# Tuning a minibinder against a MarR family regulator

The target is a DNA-binding MarR family transcriptional regulator from Paenibacillus.

Target sequence: MYLIKWIFTTVRREIETALRPLGLTSPQSQTLYILAMSPGVTNTDLEKLLLIDKSSVTSLVNGIVKKNWAVRKSHPEDARMKQIYLTEEGLEIHKTAERTIEAIKSSVGETLSVGESETLRGLLKKILHDYRYANTRV

Starting binder sequence: MSESSREFIRRYRRATERLADDLDSPSLAALAAKLRAVEESGEPDLEVLEEALASFGDGVNEYLDPNEGANAKAMLELAIERARRQ

Co-folded model of the target and the binder:
């Protein structure tokens, strides 16, 4: 179990290190993803989507607006309710973050032969199968 | 549905396909096929979205990128809410 944990934490750390030059924190990266997938969400929507409190959402949104990654627009039906949209720059930073994460994920286990990779995948699936049967036993 | 909502469905469908393949799961493969139909038609399908939410605990969120997986359940709930309002 320690090797599995160590591999997971090492890959996570590599992702965090690679994203650091973009100036992204993890909450900022999650917020840009949400805005890319659901443009026009409000602070109230982000509280629910991110599972964080109102003051944390306000601080987070202020930070990404200050970086010109997002803008607030007045809601057509209630000017007090601000909808949040990515700028072109915000969308580009989000896409760069996604490409960076994918590149790191694709490099995991590159030193393994095809046969070793297939064996490892099979062993990992076998372990995972035990946990699924523990939760869904007939 | 919006292009952004379609993109979310596409990502969720891809994750479902990967998981279905790794688990050899016919039920997850069938769900992925239904999600592909929603993706291709662009028409929300409440029954399919609710099936996706009901199977969320089957591990699909673990097959998403960290930014996606952390919020995937809430994003499905938002998609369902939008589909109900039409």
């Amino acid at each position: 179990m320690y090797l599995i944990k160590w591999i997971f934490t090492t890959v996570r750390r590599e992702i965090e290190t690679a994203l650091r030059p973009l100036g992204l924190t993890s909450p900022q990266s999650q917020t840009l993803y949400i805005l890319a997938m659901s443009p026009g969400v409000t602070n109230t929507d982000l509280e629910k989507l991110l599972l964080i409190d109102k003051s944390s959402v306000t601080s987070l949104v202020n930070g990404i607006v200050k970086k010109n990654w997002a803008v607030r627009k007045s809601h057509p039906e209630d000017a007090r309710m601000k909808q949040i949209y990515l700028t072109e720059e915000g969308l580009e930073i989000h896409k760069t973050a996604e490409r960076t994460i994918e590149a790191i994920k694709s490099s995991v286990g590159e030193t393994l032969s095809v046969g070793e990779s297939e064996t490892l995948r099979g062993l990992l699936k076998k372990i995972l199968h035990d946990y699924r049967y523990a939760n869904t036993r007939v | 549905m919006s292009e952004s909502s379609r993109e979310f469905i596409r990502r969720y469908r891809r994750a479902t396909e990967r998981l279905a393949d790794d688990l050899d799961s016919p039920s997850l493969a069938a769900l992925a096929a239904k999600l592909r139909a929603v993706e291709e038609s662009g028409e929300p399908d409440l029954e399919v979205l609710e099936e996706a939410l009901a199977s969320f605990g089957d591990g699909v969120n673990e097959y998403l990128d960290p930014n996606e997986g952390a919020n995937a359940k809430a994003m499905l709930e938002l998609a369902i809410e939008r589909a109900r309002r039409q």

All structures here are predictions, and every change in binding is computed from them rather than measured.

## Binder helix 4 and the target surface around Tyr33 and Leu49

The first mutant carries M75L, in binder helix 4, and the predicted effect is strongly positive. Met75 rests against target Met37 and Leu49, whereas the shorter, branched Leu75 keeps only Leu49. The binder shifts, bringing its Ala70 against target Tyr33 and Ile34 and letting its Pro66 backbone hydrogen-bond to target Lys105, while hydrogen bonds to target Ala36 and Arg132 are lost. The benefit may come from this reseating more than from leucine itself. This mutant becomes the parent, the best design so far and the basis for the next comparison.

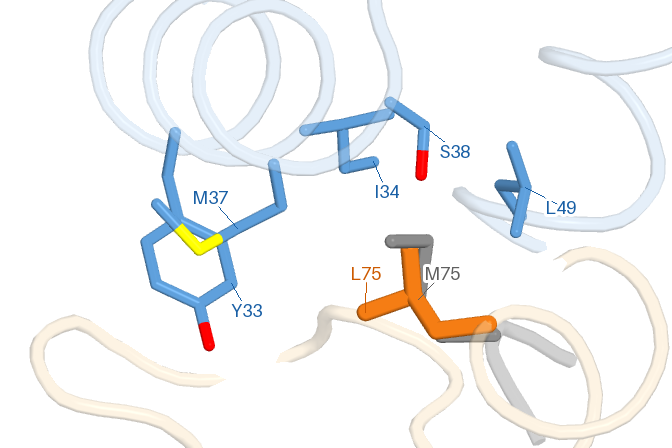
M75L with target Tyr33, Ile34, Met37 and Leu49, showing the old side chain in gray, the new one in orange and target residues in blue. Each close-up shows one of several predicted models, with close polar atoms joined by dashes; a bond that most other predictions lack is treated as absent in the text.

N67E, at the start of helix 4, is predicted to impair binding severely. Binder Asn67 hydrogen-bonds to target Ser29, makes a backbone hydrogen bond to Gln30 and touches Ile101. Glutamate keeps the Ser29 bond and reaches target Tyr33, but gives up the other contacts. The binder also moves, breaking the salt bridge from its Asp21 to target Arg121. A longer, charged side chain probably fits this spot less well than a compact neutral amide, and the parent keeps Asn67.

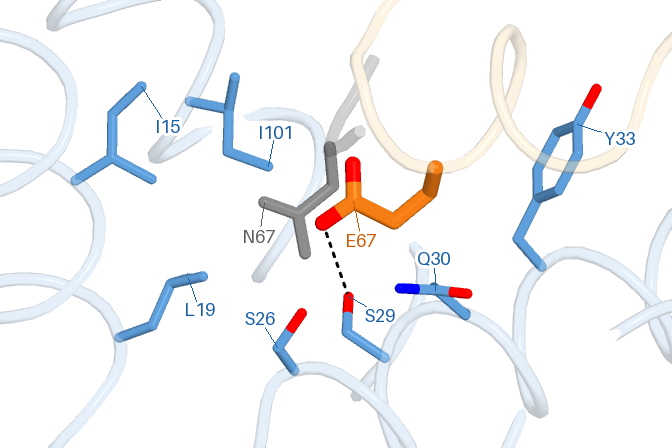
N67E with nearby target residues, including Ser26, Ser29, Gln30, Tyr33 and Ile101.

A74G, further along helix 4, is expected to enhance affinity. Binder Ala74 lies against target Lys48 and Leu49, while glycine only grazes Leu49. Binder Asn71 loses its hydrogen bonds to the backbone of those residues and binder Ala70 leaves target Ile34, but binder Ser4 regains its bond to the backbone of target Ala36. Glycine usually destabilizes a helix, so the gain is not obvious from local chemistry. Removing the methyl group may let the binder settle better elsewhere. The substitution is carried forward.

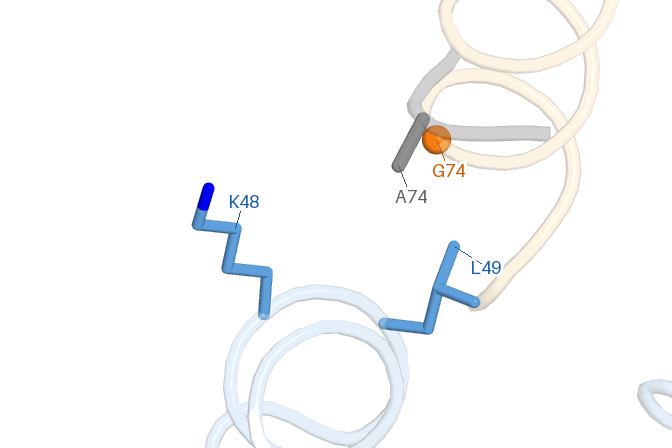
A74G beside target Lys48 and Leu49.

The next mutant combines V60I in the loop with N71F and L78M in helix 4, and its predicted effect is strongly negative. Where binder Asn71 touches only target Ile34, phenylalanine also spreads over Gln30, Tyr33, Leu49 and Leu50. Binder Met78 reaches target Val41, Asp45 and Leu49, well beyond leucine's glancing contact. However, the binder is displaced, and its residues 19, 28, 58 and 60 all lose Val138, the target's last residue. The added bulk may prop the binder out of position, though no single substitution can be blamed. The parent is retained.

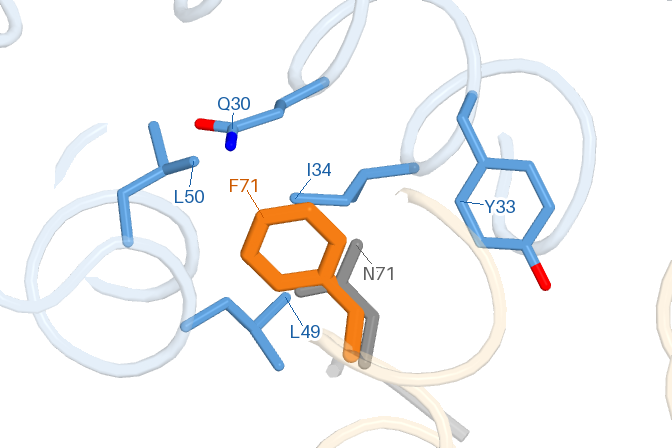
N71F among target Gln30, Tyr33, Ile34, Leu49 and Leu50.

## The binder loop and the start of helix 4

Shortening an acidic loop residue with E62D is expected to reduce affinity. Neither Glu62 nor Asp62 makes lasting contact with the target. Nearby, though, binder Asp58 and Gly59 lose their backbone hydrogen bonds to target Val138, and binder Val60 no longer rests against it. Aspartate has different backbone preferences from glutamate and may reshape the loop, so even a conservative change could act at a distance. Glu62 stays.

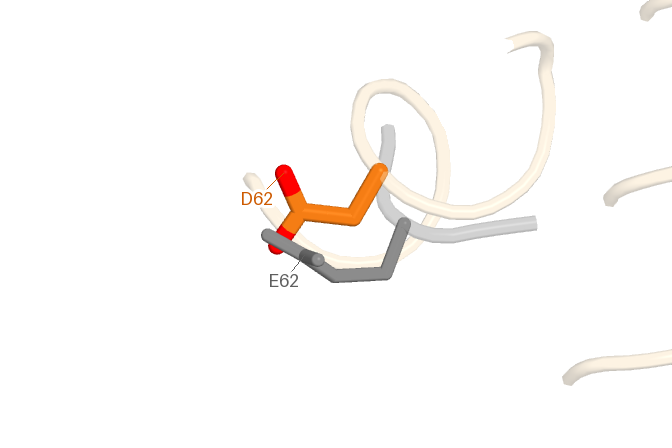
E62D, with no target residue close enough to be drawn.

N67E is now made in the parent containing Gly74, and it is again predicted to impair binding severely. Here binder Asn67 simply touches target Gln30. Glutamate adds a hydrogen bond to target Ser29 and packing against Ser29 and Tyr33, but the binder shifts and its Leu19, Leu28 and Asp58 part from target Val138. A similar result in different parents suggests that accommodating glutamate costs more than its local contacts return. It is not adopted.

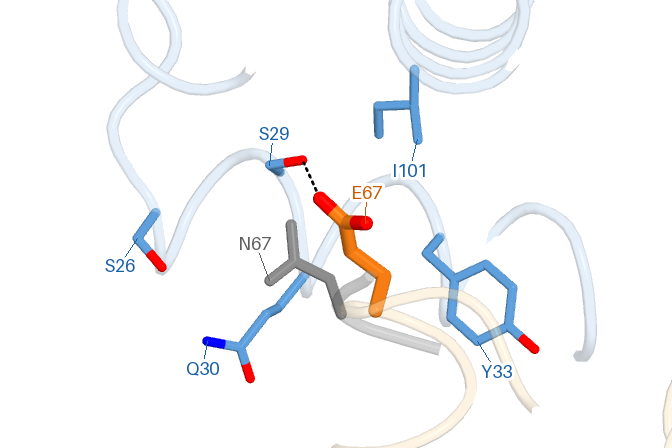
N67E next to target Ser26, Ser29, Gln30, Tyr33 and Ile101.

For the loop substitution G59L, the predicted effect is negative. The backbone of binder Gly59 hydrogen-bonds with that of target Val138, whereas Leu59 finds no stable partner. Binder Leu19, Leu28 and Asp58 also lose Val138, and a new backbone hydrogen bond from binder Asp21 to target Lys125 apparently does not compensate. Glycine permits backbone angles that leucine disfavors, which this loop may need. The parent is unchanged.

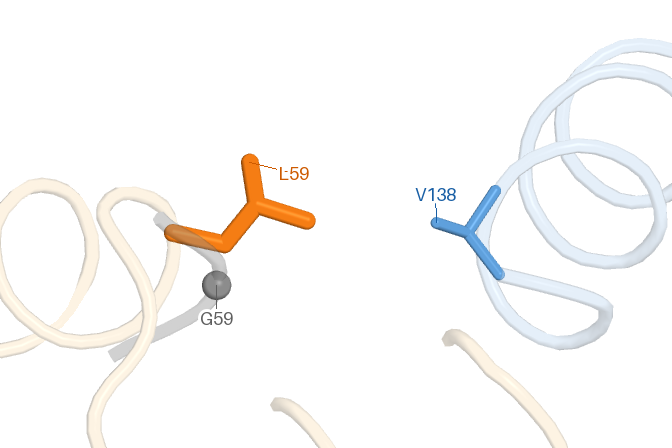
G59L beside target Val138.

## The supporting helices and the face of helix 4

Together, S5P and L23I in helix 1 and L31G in helix 2 are expected to reduce affinity sharply. Binder Ile23 gains a contact with target Leu128 that Leu23 lacks in this parent. Binder Pro5 loses serine's faint touch on target Met37, and position 31 has no persistent contact either way. As the binder moves, its Ser4 leaves target Ala36 and Pro39, and its Leu19 leaves target Val138. Proline and glycine can both weaken helices, a plausible cause, but the substitutions are not tested separately. None is kept.

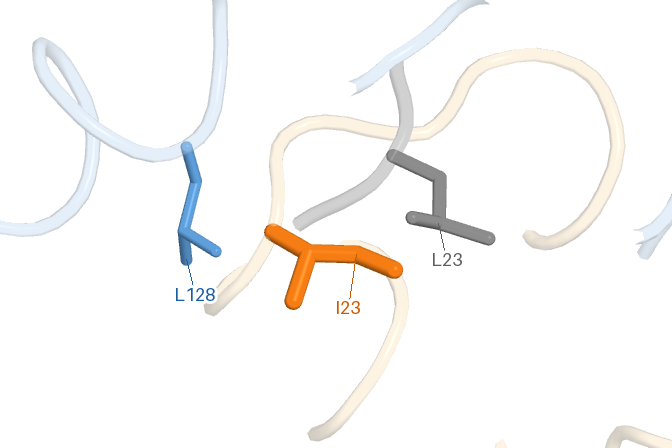
L23I near target Leu128, with the old binder laid onto the new pose.

A mutant with Y12I in helix 1, L46I in helix 3 and N71V in helix 4 is predicted to improve binding. Binder positions 12 and 46 make no steady contact before or after. Val71 extends asparagine's contact with target Ile34 to Gln30 and Tyr33, placing a small hydrophobic group on a largely nonpolar patch. The binder resettles with its Arg11 against target Tyr33. Contacts with target Val138 disappear, so they are evidently dispensable in this arrangement. This comparison alone cannot divide the credit, and all three substitutions pass into the new parent.

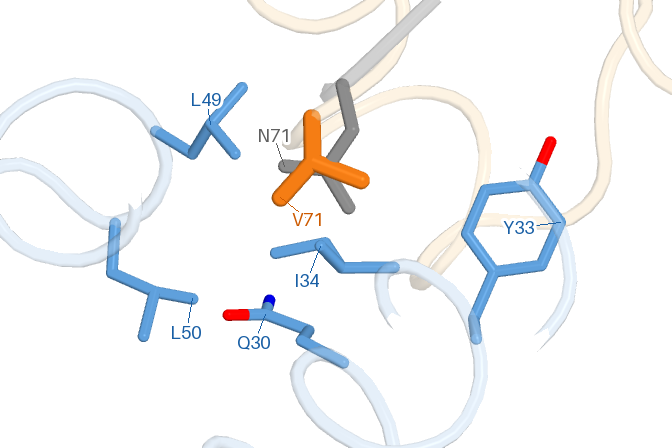
N71V among target Gln30, Tyr33, Ile34, Leu49 and Leu50.

The reversion V71N has a negative predicted effect. Asparagine still touches target Tyr33 and Ile34 but loses Gln30. Binder Arg11 also leaves Tyr33, and binder Asn67 loses its hydrogen bond to target Ser26. Because binder Ile12 and Ile46 remain, this mutant isolates a contribution from valine, probably because a nonpolar side chain is easier to bury here than an amide. The parent keeps Val71.

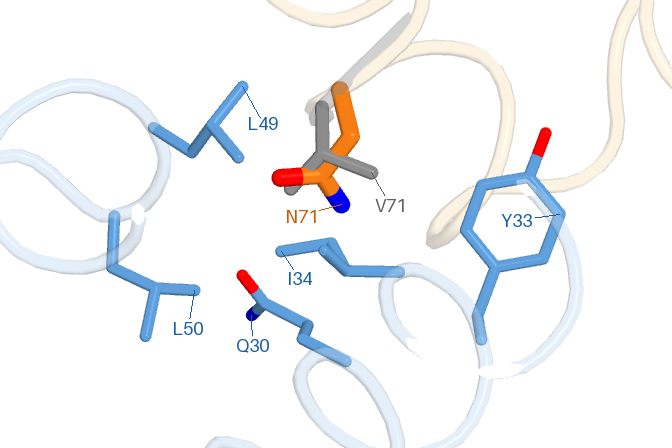
V71N with target Gln30, Tyr33, Ile34, Leu49 and Leu50.

K73A, also in helix 4, leaves predicted binding essentially unchanged. Neither lysine nor alanine engages the target consistently, and the loss of contact between binder Leu75 and target Met37 has little apparent cost. The charge at this position seems to contribute little to the interface. With nothing gained, Lys73 stays.

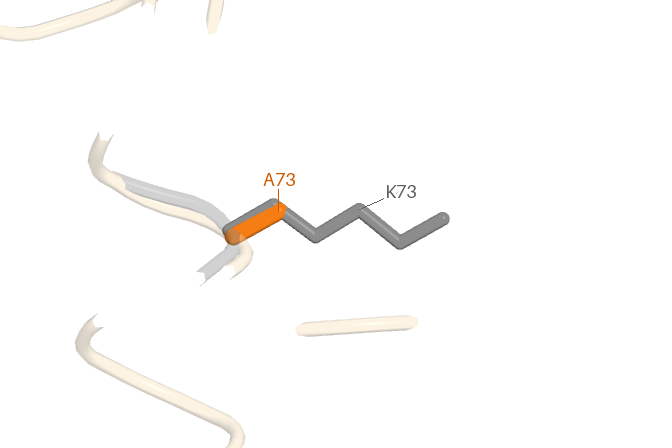
K73A, with no target residue near enough to appear.

Restoring methionine with L75M is predicted to be about neutral. In this parent, either side chain lies against target Tyr33, Ile34, Met37 and Leu49, and both are hydrophobes of similar size. Leucine's large advantage in the starting design therefore seems to depend on the surrounding residues and on how the binder sits. The parent retains Leu75.

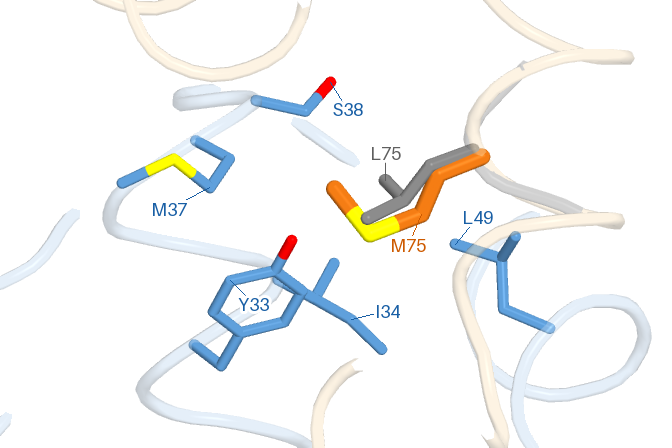
L75M against target Tyr33, Ile34, Met37, Ser38 and Leu49.

V71E is expected to reduce affinity greatly. Like asparagine, glutamate keeps target Tyr33 and Ile34 but loses Gln30. Binder Asn67 separates from target Ser26 and Gln30, and binder Arg11 from target Tyr33. The larger penalty plausibly reflects the cost of stripping water from a carboxylate with no positive partner to offset it. Val71 remains in place.

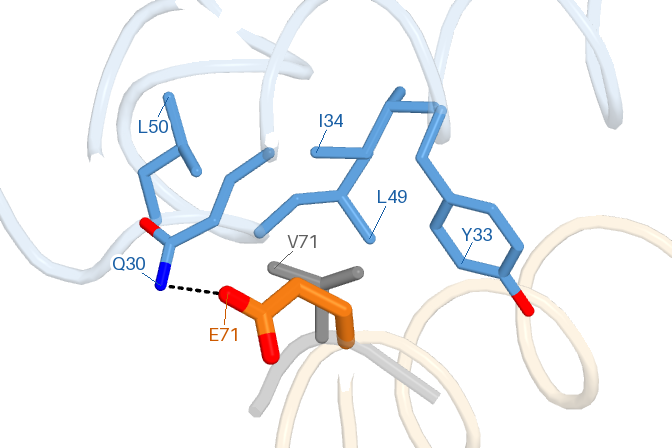
V71E among target Gln30, Tyr33, Ile34, Leu49 and Leu50.

With E68W, near the start of helix 4, the predicted effect is strongly negative. Binder Glu68 leans on target Tyr33 and sits close to the like charge of target Glu98. Tryptophan removes that repulsion, hydrogen-bonds to target Ser29 and covers Gln30, Tyr33 and Ile101. Yet the salt bridge from binder Asp65 to target Lys105 breaks, binder Asn67 loses target Ser26, and binder Arg11 loses target Tyr33. The large ring probably makes its contacts at its neighbors' expense, and it is not kept.

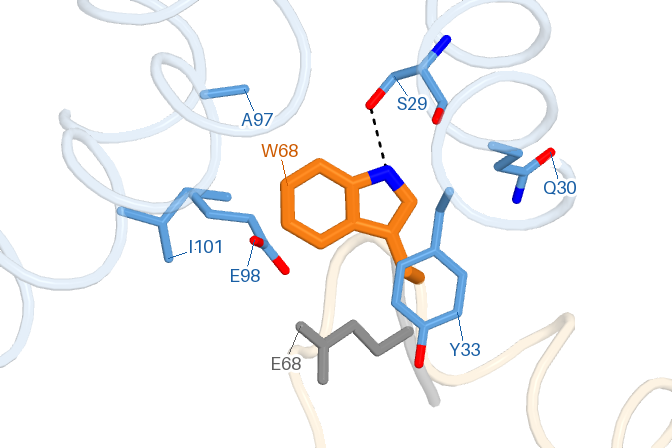
E68W with target Ser29, Gln30, Tyr33, Ala97, Glu98 and Ile101.

## Binder helix 1 and the target surface around Met37

Combining S4Q and S5W in helix 1 with E68W is predicted to impair binding severely. Binder Gln4 still touches target Met37 and Pro39, but only rests against Ala36, whose backbone serine hydrogen-bonds to. Binder Trp5 merely brushes Met37, as serine does, and Trp68 contacts only target Tyr33. Binder Arg11 loses target Tyr33 and Met37, and binder Asn67 again loses target Ser26. Since E68W alone carries a large penalty, the effects of the other substitutions remain uncertain. The parent stands.

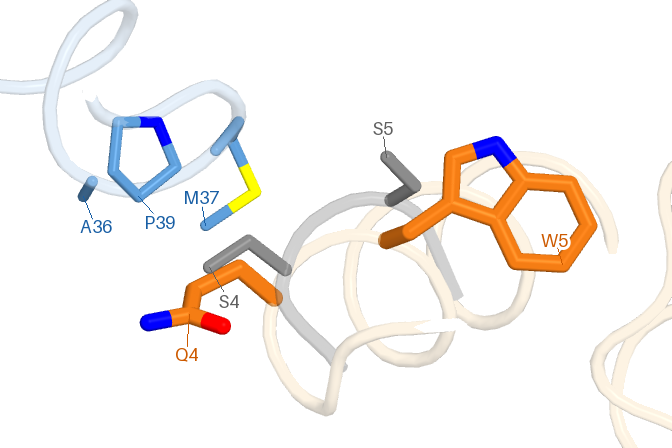
S4Q and S5W beside target Ala36, Met37 and Pro39.

R11Y, in the middle of helix 1, is expected to reduce affinity sharply. Binder Arg11 lays its long side chain against target Tyr33 and Met37 while its charged tip forms a salt bridge with Glu98. Tyrosine preserves only the Tyr33 contact, and binder Val71 slips off target Gln30. A neutral, rigid ring apparently cannot replace arginine's combination of reach and charge, so Arg11 is retained.

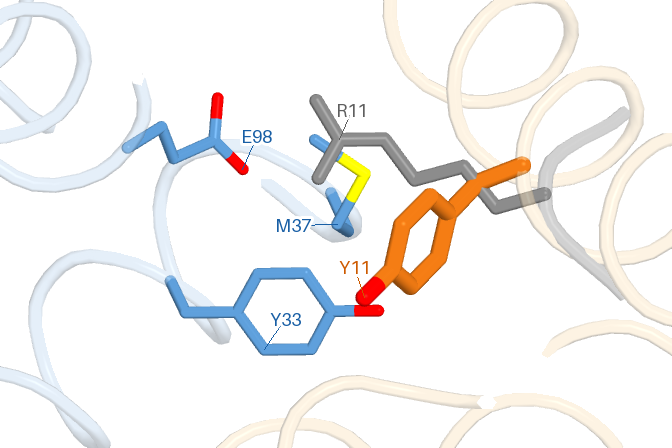
R11Y with target Tyr33, Met37 and Glu98.

## The whole interface

The best design carries Y12I, L46I, N71V, A74G and M75L. Together they are predicted to improve binding greatly over the starting design, and the interface is modelled with confidence.

Final binder sequence: MSESSREFIRRIRRATERLADDLDSPSLAALAAKLRAVEESGEPDIEVLEEALASFGDGVNEYLDPNEGAVAKGLLELAIERARRQ

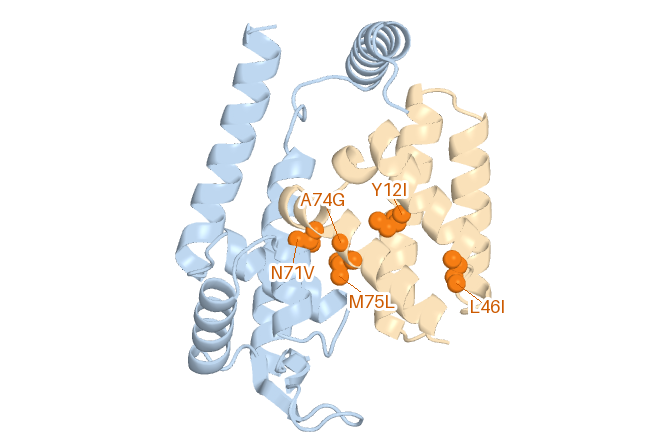
The final complex, with the target in pale blue, the binder in pale orange and side chains that differ from the start as orange spheres.

The predictions favor a binder that covers target Tyr33, Ile34, Met37 and Leu49 with modestly sized hydrophobic groups: valine at binder position 71 and leucine or methionine at 75, with glycine preferred to alanine at 74. Beside this patch they favor binder Arg11, which both packs and pairs with target Glu98, and a short, neutral Asn67, which hydrogen-bonds to target Ser26 and Ser29.

Other modelled contacts support the interface, although none is tested alone. Binder Ser4 bonds to the backbone of target Ala36, binder Glu7 and Phe8 lie on target Met37, and binder Leu23 meets target Leu128 and Arg132. Acidic side chains suit the target's basic residues, with binder Asp21 and Asp22 pairing with Arg121, and binder Asp65 with Lys105.

In the binder, the predictions disfavor glutamate at 67, asparagine and especially glutamate at 71, tryptophan at 68 and tyrosine at 11. They also suggest caution with changes to the loop at Gly59 and Glu62, and with larger side chains that gain local contacts while displacing those around them.